# Side chain replacements in a nanobody against a Telluribacter response regulator

The target, a response regulator from Telluribacter: MVKNLLVIDDDNITGLLIKLSVTKHRFADQVTTLTNGKEGIMYFEKLVSHGEGPAPDLIFLDLTMPVMDGWDFLEDYSRRFEFLFPQTSICLLSAAVFPQQQRRASAYSSIVAFLSKPIRISEIEVLKKHESLKHHFAMPATVDYAVPSSIDYSSQSPAPARLAAY

The starting binder, a nanobody (VHH): QLQLVESGGGLVQAGGSMRLSCAASRNVDNYLVGWHRQAPGKQRELVAFIEGSDTEYADSVKGRFTISRDNTKNTVYLQMNSLKVEDTAVYYCAAYDLSIMQAYWGQGTQVTVSS

A model of the two together, with the target as the first chain:
Amino acid sequence: MVKNLLVIDDDNITGLLIKLSVTKHRFADQVTTLTNGKEGIMYFEKLVSHGEGPAPDLIFLDLTMPVMDGWDFLEDYSRRFEFLFPQTSICLLSAAVFPQQQRRASAYSSIVAFLSKPIRISEIEVLKKHESLKHHFAMPATVDYAVPSSIDYSSQSPAPARLAAY
Amino acid sequence: QLQLVESGGGLVQAGGSMRLSCAASRNVDNYLVGWHRQAPGKQRELVAFIEGSDTEYADSVKGRFTISRDNTKNTVYLQMNSLKVEDTAVYYCAAYDLSIMQAYWGQGTQVTVSS
Repeated sequence: MVKNLLVIDDDNITGLLIKLSVTKHRFADQVTTLTNGKEGIMYFEKLVSHGEGPAPDLIFLDLTMPVMDGWDFLEDYSRRFEFLFPQTSICLLSAAVFPQQQRRASAYSSIVAFLSKPIRISEIEVLKKHESLKHHFAMPATVDYAVPSSIDYSSQSPAPARLAAY
Repeated sequence: QLQLVESGGGLVQAGGSMRLSCAASRNVDNYLVGWHRQAPGKQRELVAFIEGSDTEYADSVKGRFTISRDNTKNTVYLQMNSLKVEDTAVYYCAAYDLSIMQAYWGQGTQVTVSS
């Protein structure tokens, strides 16, 4: 699963729902939630300057936020951080997805998806198959012709504690 | 469509107790059900949630608040003990459908803790 998911969305309830759902469905291990684009930029500033926090594997980025919106974040991130984090992918979130926004999003190589809210877990299952993300979800090797092994499906336990976790 | 109705709010003195009820229009055993609160000028915050027999609490209410359910009545309760003035808020019940990342909300009930 994705080790480090960063959620940037000004609605703390949306952030909570994403965290609970991706943890329950074993999509992400650690989830960090931030509430505007400026907090997002500060997160990467601290990561680069002080080594604080993990580099995200995936960012869920809301487009409509106060202080610094998602497009403002993308412009600053693309200029200052994107080249330092070639393994970091971005999934855009919006109340509606219009063709001109999709065209604008296509200018950013780090964007792997553009989803309308509310997000469905079926869309998350599709996201697992994206070329930039599928290596996080590779099935364990169960058959090696020289070394037999068994899959213990019970070792894929349910998500950990939801309220106090990350 | 799932409907939630909160009740049991009102005025209480600091140190007192109060129980909130969240009546659901149908069975919510398969939902994650939670209580949230919103003080004036602040964001709505999670207080407690229950899924099946599993419960979790915000640090600010641990040891004072207890979430529980009565499946025969499709009702979730929040027992609030040792109430403080800072517990004053509108309390909302929510049920979460994590398959579509959607919450269903009640109308809220006012809790006012006076010193």

The site combined a largely hydrophobic helical stretch of the target, Asn12 to His25, with a neighbouring segment from Pro118 to Ile124. The starting binder laid its CDR3 loop across both, while its framework met target Asn12, Ile13 and Leu16, and its CDR2 reached target Lys24, Arg162 and Leu163. Numbering runs sequentially along each chain, without an antibody scheme. All structures and binding effects here were computed, and none was measured.

Round 1. Tyr57→Met and Met101→Lys together ranked far worse than the starting design. Binder Tyr57 had only grazed target Leu163, but Met101, in CDR3, had nestled among target Ile18, Ser21, Ile119 and Ile124. The variant could not be placed reliably. Burying a charged lysine in that oily pocket was the likely problem, though the replacements were not separated.

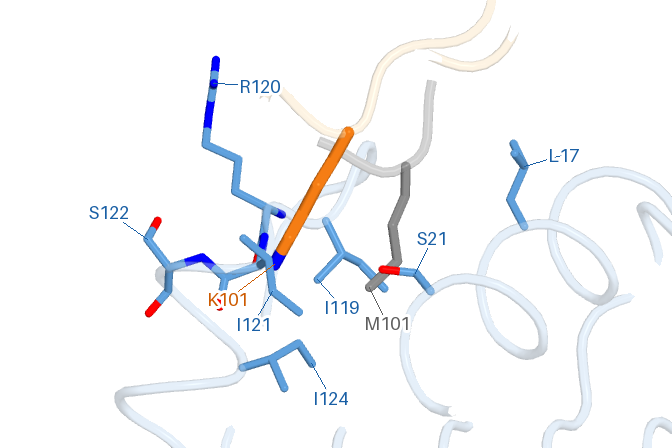
Met101→Lys, laid onto the earlier pose near Ser21, Ile119 and Ile124, with the old side chain gray, the new one orange and target residues blue. These views use one predicted model apiece and draw its polar contacts as dashes; the text counts only contacts that most of the models share.

Round 2. With Leu32→Val and Glu51→Val, the prediction hardly moved, and the starting design remained the running best. Binder position 32, in CDR1, still brushed target Leu20. In CDR2, Val51 gave up the salt bridges from Glu51 to target Lys24 and Arg162, while elsewhere binder Tyr96 picked up target Leu16. Either those charge pairs were worth little, or the other changes offset their loss.

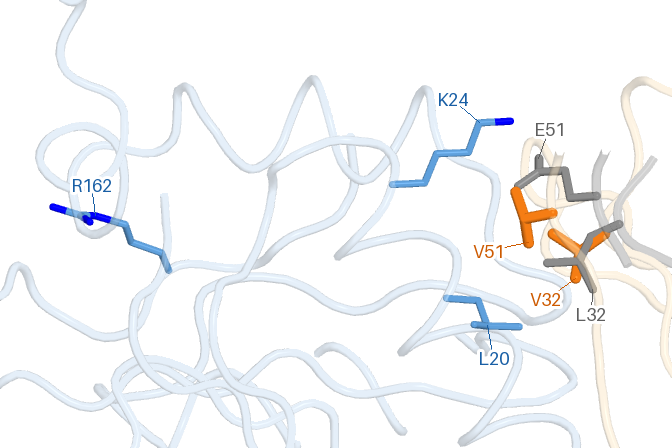
Glu51→Val and Leu32→Val, with target Leu20, Lys24 and Arg162.

Round 3. Leu32→Trp with Glu56→Leu was predicted to bind worse. Binder Glu56, in CDR2, had rested against target Leu163 and hydrogen bonded to its backbone, a bond that a leucine side chain cannot make. Tryptophan may also have been too bulky beside target Leu20. Without a dependable model of the complex, both explanations stayed open.

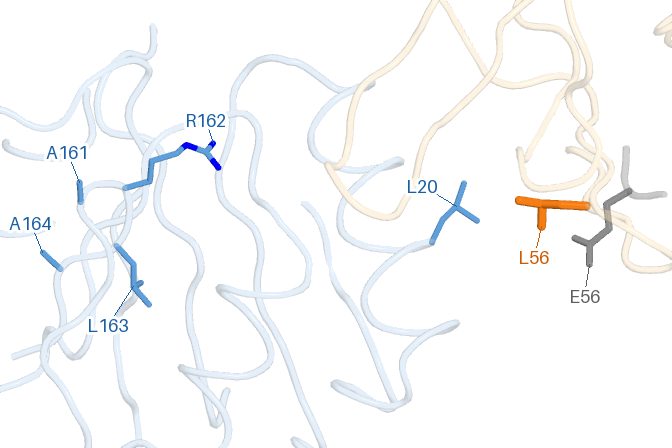
Glu56→Leu, with target Arg162, Leu163 and Ala164.

Round 4. Met101→Leu came out ahead in the prediction and became the running best. The leucine kept methionine's contacts with target Ile18, Ser21 and Ile119, let go of Ile124, and added Leu17 and Ile121. Its branched, nonpolar end probably suited the space between the two target segments better than a slender methionine did.

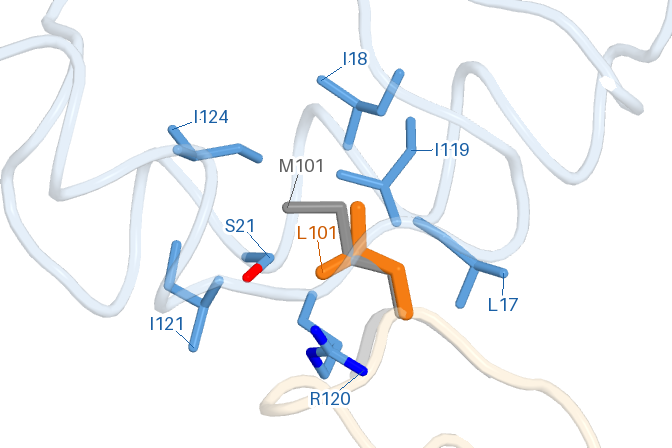
Met101→Leu among target Leu17, Ile18, Ser21, Ile119 and Ile121.

Round 5. Combining Leu32→Ile with Leu101→Asp was expected to hurt badly. Binder Leu32 had leaned on target Leu20, and Leu101 had filled the pocket around target Ile18 and Ile119. No trustworthy pose emerged. Aspartate was the natural suspect, since stripping water from a charge is costly when hydrocarbon surrounds it.

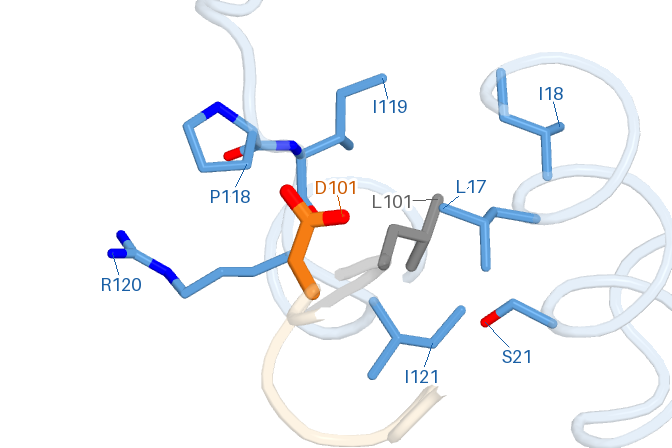
Leu101→Asp, laid onto the earlier pose near target Leu17, Ile18 and Ile119.

Round 6. Ser99→Met and Ile100→Val ranked level with the running best and were not kept. In CDR3, Met99 preserved the backbone hydrogen bond to target Ile121 and added side chain contact with it. The smaller Val100 only skimmed target Arg120, where isoleucine had sat firmly, and binder Leu98 lost touch with target Lys24. Gains and losses may have cancelled.

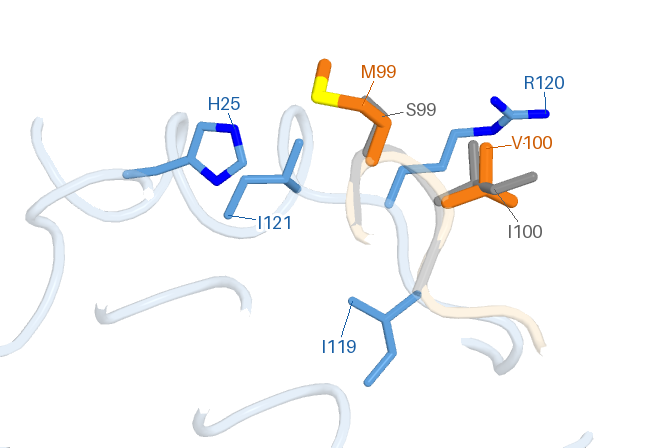
Ser99→Met and Ile100→Val, with target Ile119, Arg120 and Ile121.

Round 7. Tyr96→Trp plus Ser99→Trp came out far behind in the prediction. Binder Tyr96 had lain against target Leu17 and Leu20, while the backbone of Ser99 paired with that of target Ile121. The new arrangement was uncertain, but either large indole ring could have pushed CDR3 away from the surface.

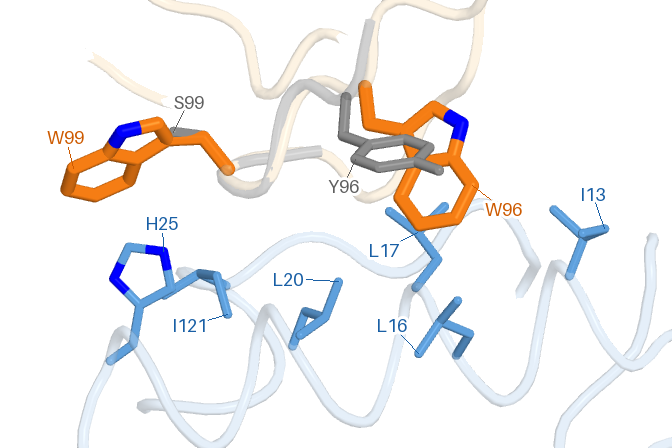
Tyr96→Trp and Ser99→Trp, with target Leu17, Leu20 and Ile121.

Round 8. A variant carrying Leu98→Val and Ala103→Val ranked far worse. In CDR3, Leu98 had spanned target Leu20, Ser21 and Lys24, with a backbone hydrogen bond to Ser21, and Ala103 had lightly touched target Leu17. The variant found no convincing position. Valine may have been too short at 98, too wide at 103, or both.

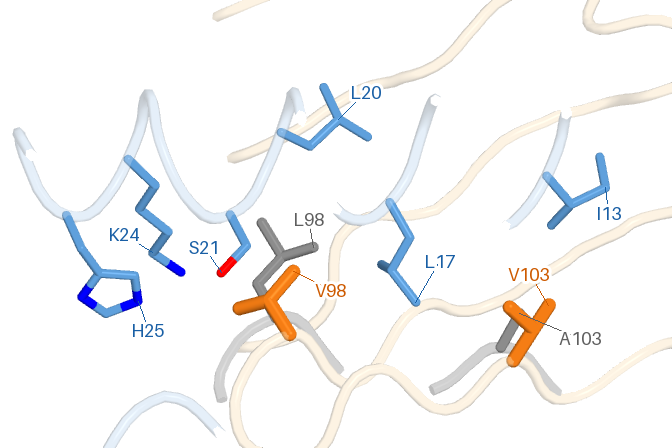
Leu98→Val and Ala103→Val, with target Leu17, Leu20, Ser21 and Lys24.

Round 9. On its own, Leu101→Val was predicted to bind worse. Valine still met target Leu17, Ile18 and Ile119, and gained a backbone hydrogen bond with Ile119. However, it no longer reached target Ser21 or Ile121, and binder Tyr96 slipped off target Leu20. The pocket apparently needed reach as well as nonpolar character.

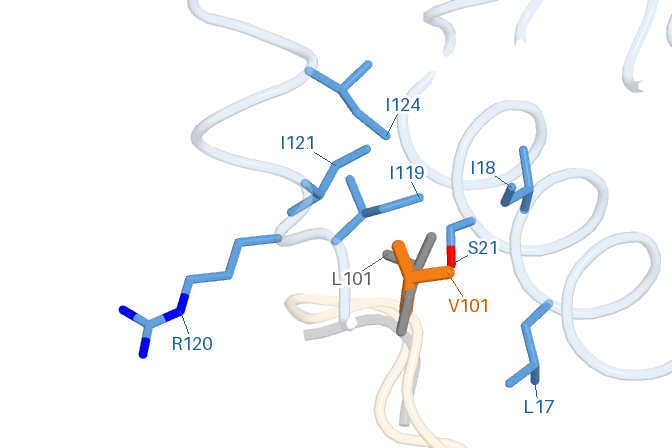
Leu101→Val among target Leu17, Ile18, Ser21, Ile119 and Ile121.

Round 10. Ser99→Leu and Ile100→Tyr together ranked better, and both joined Leu101 in the running best. Leu99 retained the backbone hydrogen bond with target Ile121 and settled its side chain against that residue, a plausible gain in buried nonpolar surface. Tyr100 lay along target Arg120, as isoleucine had. This round alone could not divide the credit.

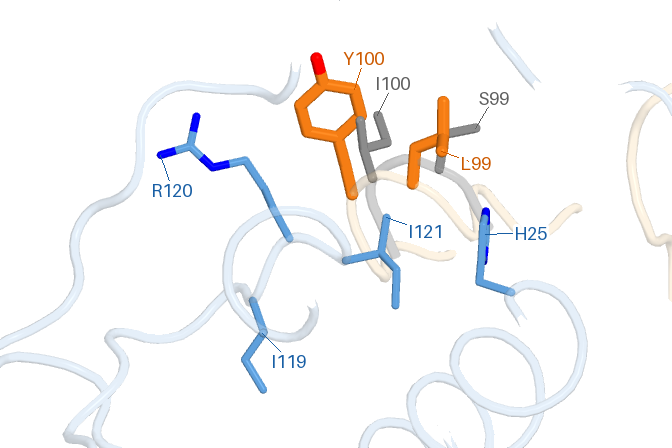
Ser99→Leu and Ile100→Tyr near target Arg120 and Ile121, with the old binder laid onto the new pose.

Round 11. Leu98→Phe with Gln102→Glu was predicted to bind far worse. Binder Leu98 had fitted against target Leu20, Ser21 and Lys24, whereas Gln102 had made only glancing contact with target Leu17. The complex could no longer be modelled with confidence. A rigid ring against the helix, or a new negative charge beside the hydrophobic patch, might have been responsible.

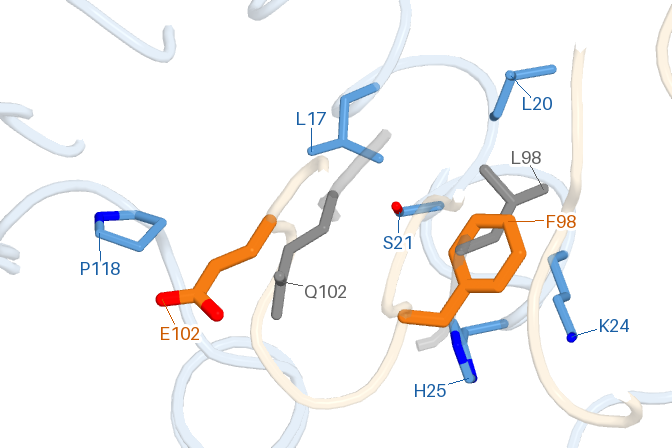
Leu98→Phe and Gln102→Glu, with target Leu17, Leu20, Lys24 and Pro118.

Round 12. The single replacement Ala103→Met left the design far behind in the prediction. Alanine had scarcely met target Leu17, yet with methionine the binder had no reliable placement. The position probably lacked room for a larger side chain, or needed a small one to maintain the shape of CDR3. That would also fit the result with Val103 in round 8.

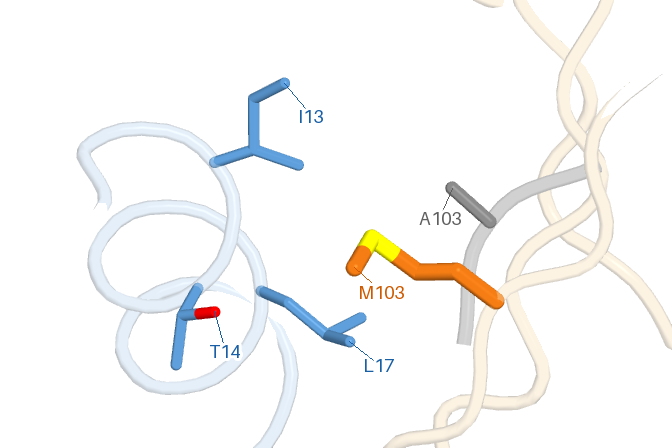
Ala103→Met, with target Ile13, Thr14 and Leu17.

Round 13. Leu32→Ile, this time alone, was expected to help and entered the running best. Its own contact with target Leu20 became lighter, but binder Tyr96 gained target Leu16 and binder Gln102 gained target Pro118. The benefit may therefore have been indirect, through a shift in how CDR3 sat. The result also pointed more firmly to Asp101 as the trouble in round 5.

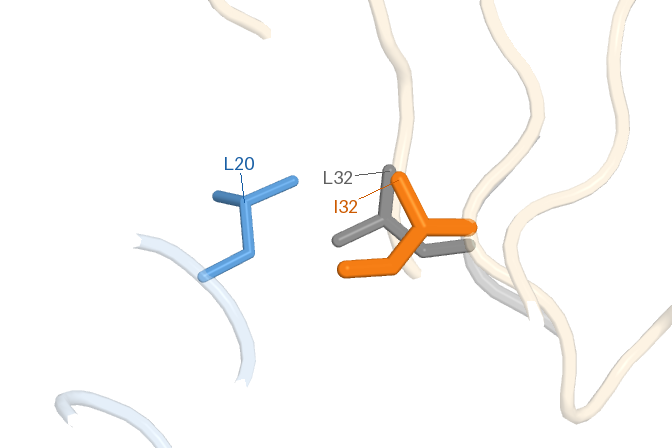
Leu32→Ile beside target Leu20.

Round 14. Pairing Glu51→Tyr with Leu99→Phe gave a design that ranked far worse. Binder Glu51 had formed a salt bridge with target Lys24, and Leu99 had held target Ile121 through both backbone and side chain. The new contacts were too uncertain to read. Since round 2 had tolerated losing the salt bridge, aromatic bulk at one or both positions seemed the likelier cause.

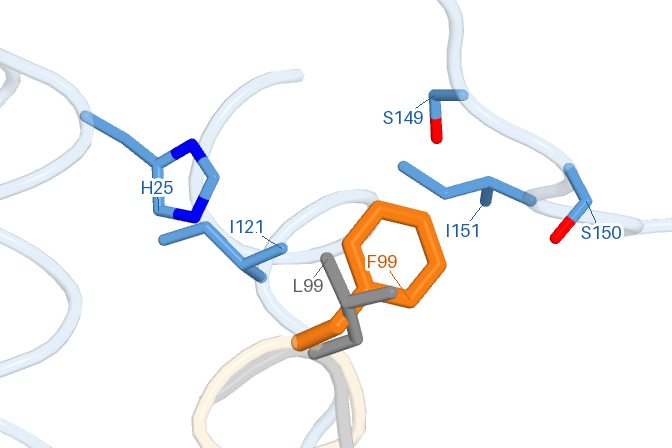
Leu99→Phe, with target His25, Ile121 and Ser149 to Ile151.

Round 15. Tyr100→Ile left the ranking essentially unchanged, so tyrosine stayed. Both side chains rested on target Arg120, suggesting that either could cover its long flank. Because undoing this replacement made little difference, the gain in round 10 probably came mainly from Leu99.

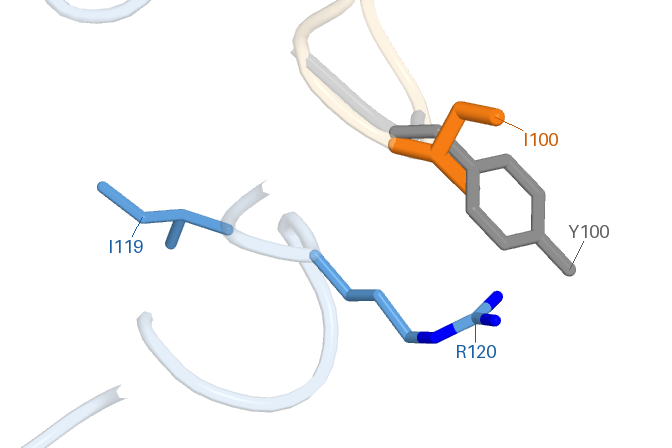
Tyr100→Ile, with target Ile119 and Arg120.

The best design overall came from round 13: QLQLVESGGGLVQAGGSMRLSCAASRNVDNYIVGWHRQAPGKQRELVAFIEGSDTEYADSVKGRFTISRDNTKNTVYLQMNSLKVEDTAVYYCAAYDLLYLQAYWGQGTQVTVSS

It carried Leu32→Ile, Ser99→Leu, Ile100→Tyr and Met101→Leu, ranked far better than the start, and had a confidently predicted interface.

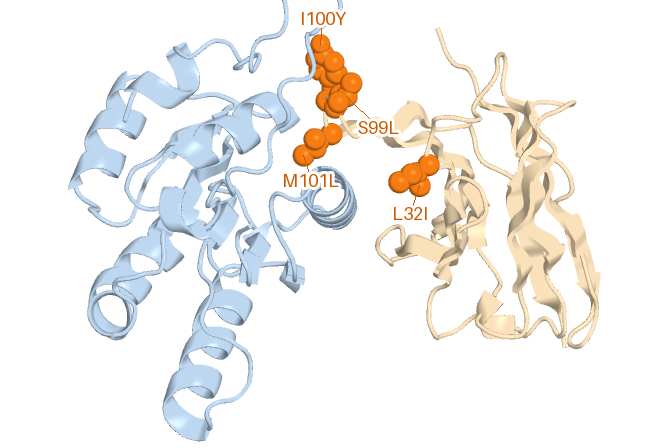
The whole final complex, with the target pale blue, the binder pale orange and the side chains that differ from the start as orange spheres.

Against this target, the predictions favored a CDR3 built around medium-sized aliphatic side chains. Binder Leu101 filled the pocket formed by target Leu17, Ile18, Ser21, Ile119 and Ile121. Binder Leu98 and Leu99 each combined packing with a backbone hydrogen bond, to target Ser21 and Ile121 respectively. Binder Tyr96 covered target Leu16, Leu17 and Leu20, and either tyrosine or isoleucine served at binder position 100.

Around that core, the favored binder had a small alanine at 103 and isoleucine at 32. Its Leu46, Phe49 and Trp105 extended the hydrophobic cover along the target helix, while its Gln43 and Arg44 hydrogen bonded to target Asn12. The salt bridge from binder Glu51 appeared less important. The predictions argued against a charged or shortened side chain at binder position 101 and against added bulk at 103. Designs with tryptophan at 32, 96 or 99, phenylalanine at 98 or 99, valine at 98 or tyrosine at 51 also fell behind, although each of those was tried only alongside another replacement.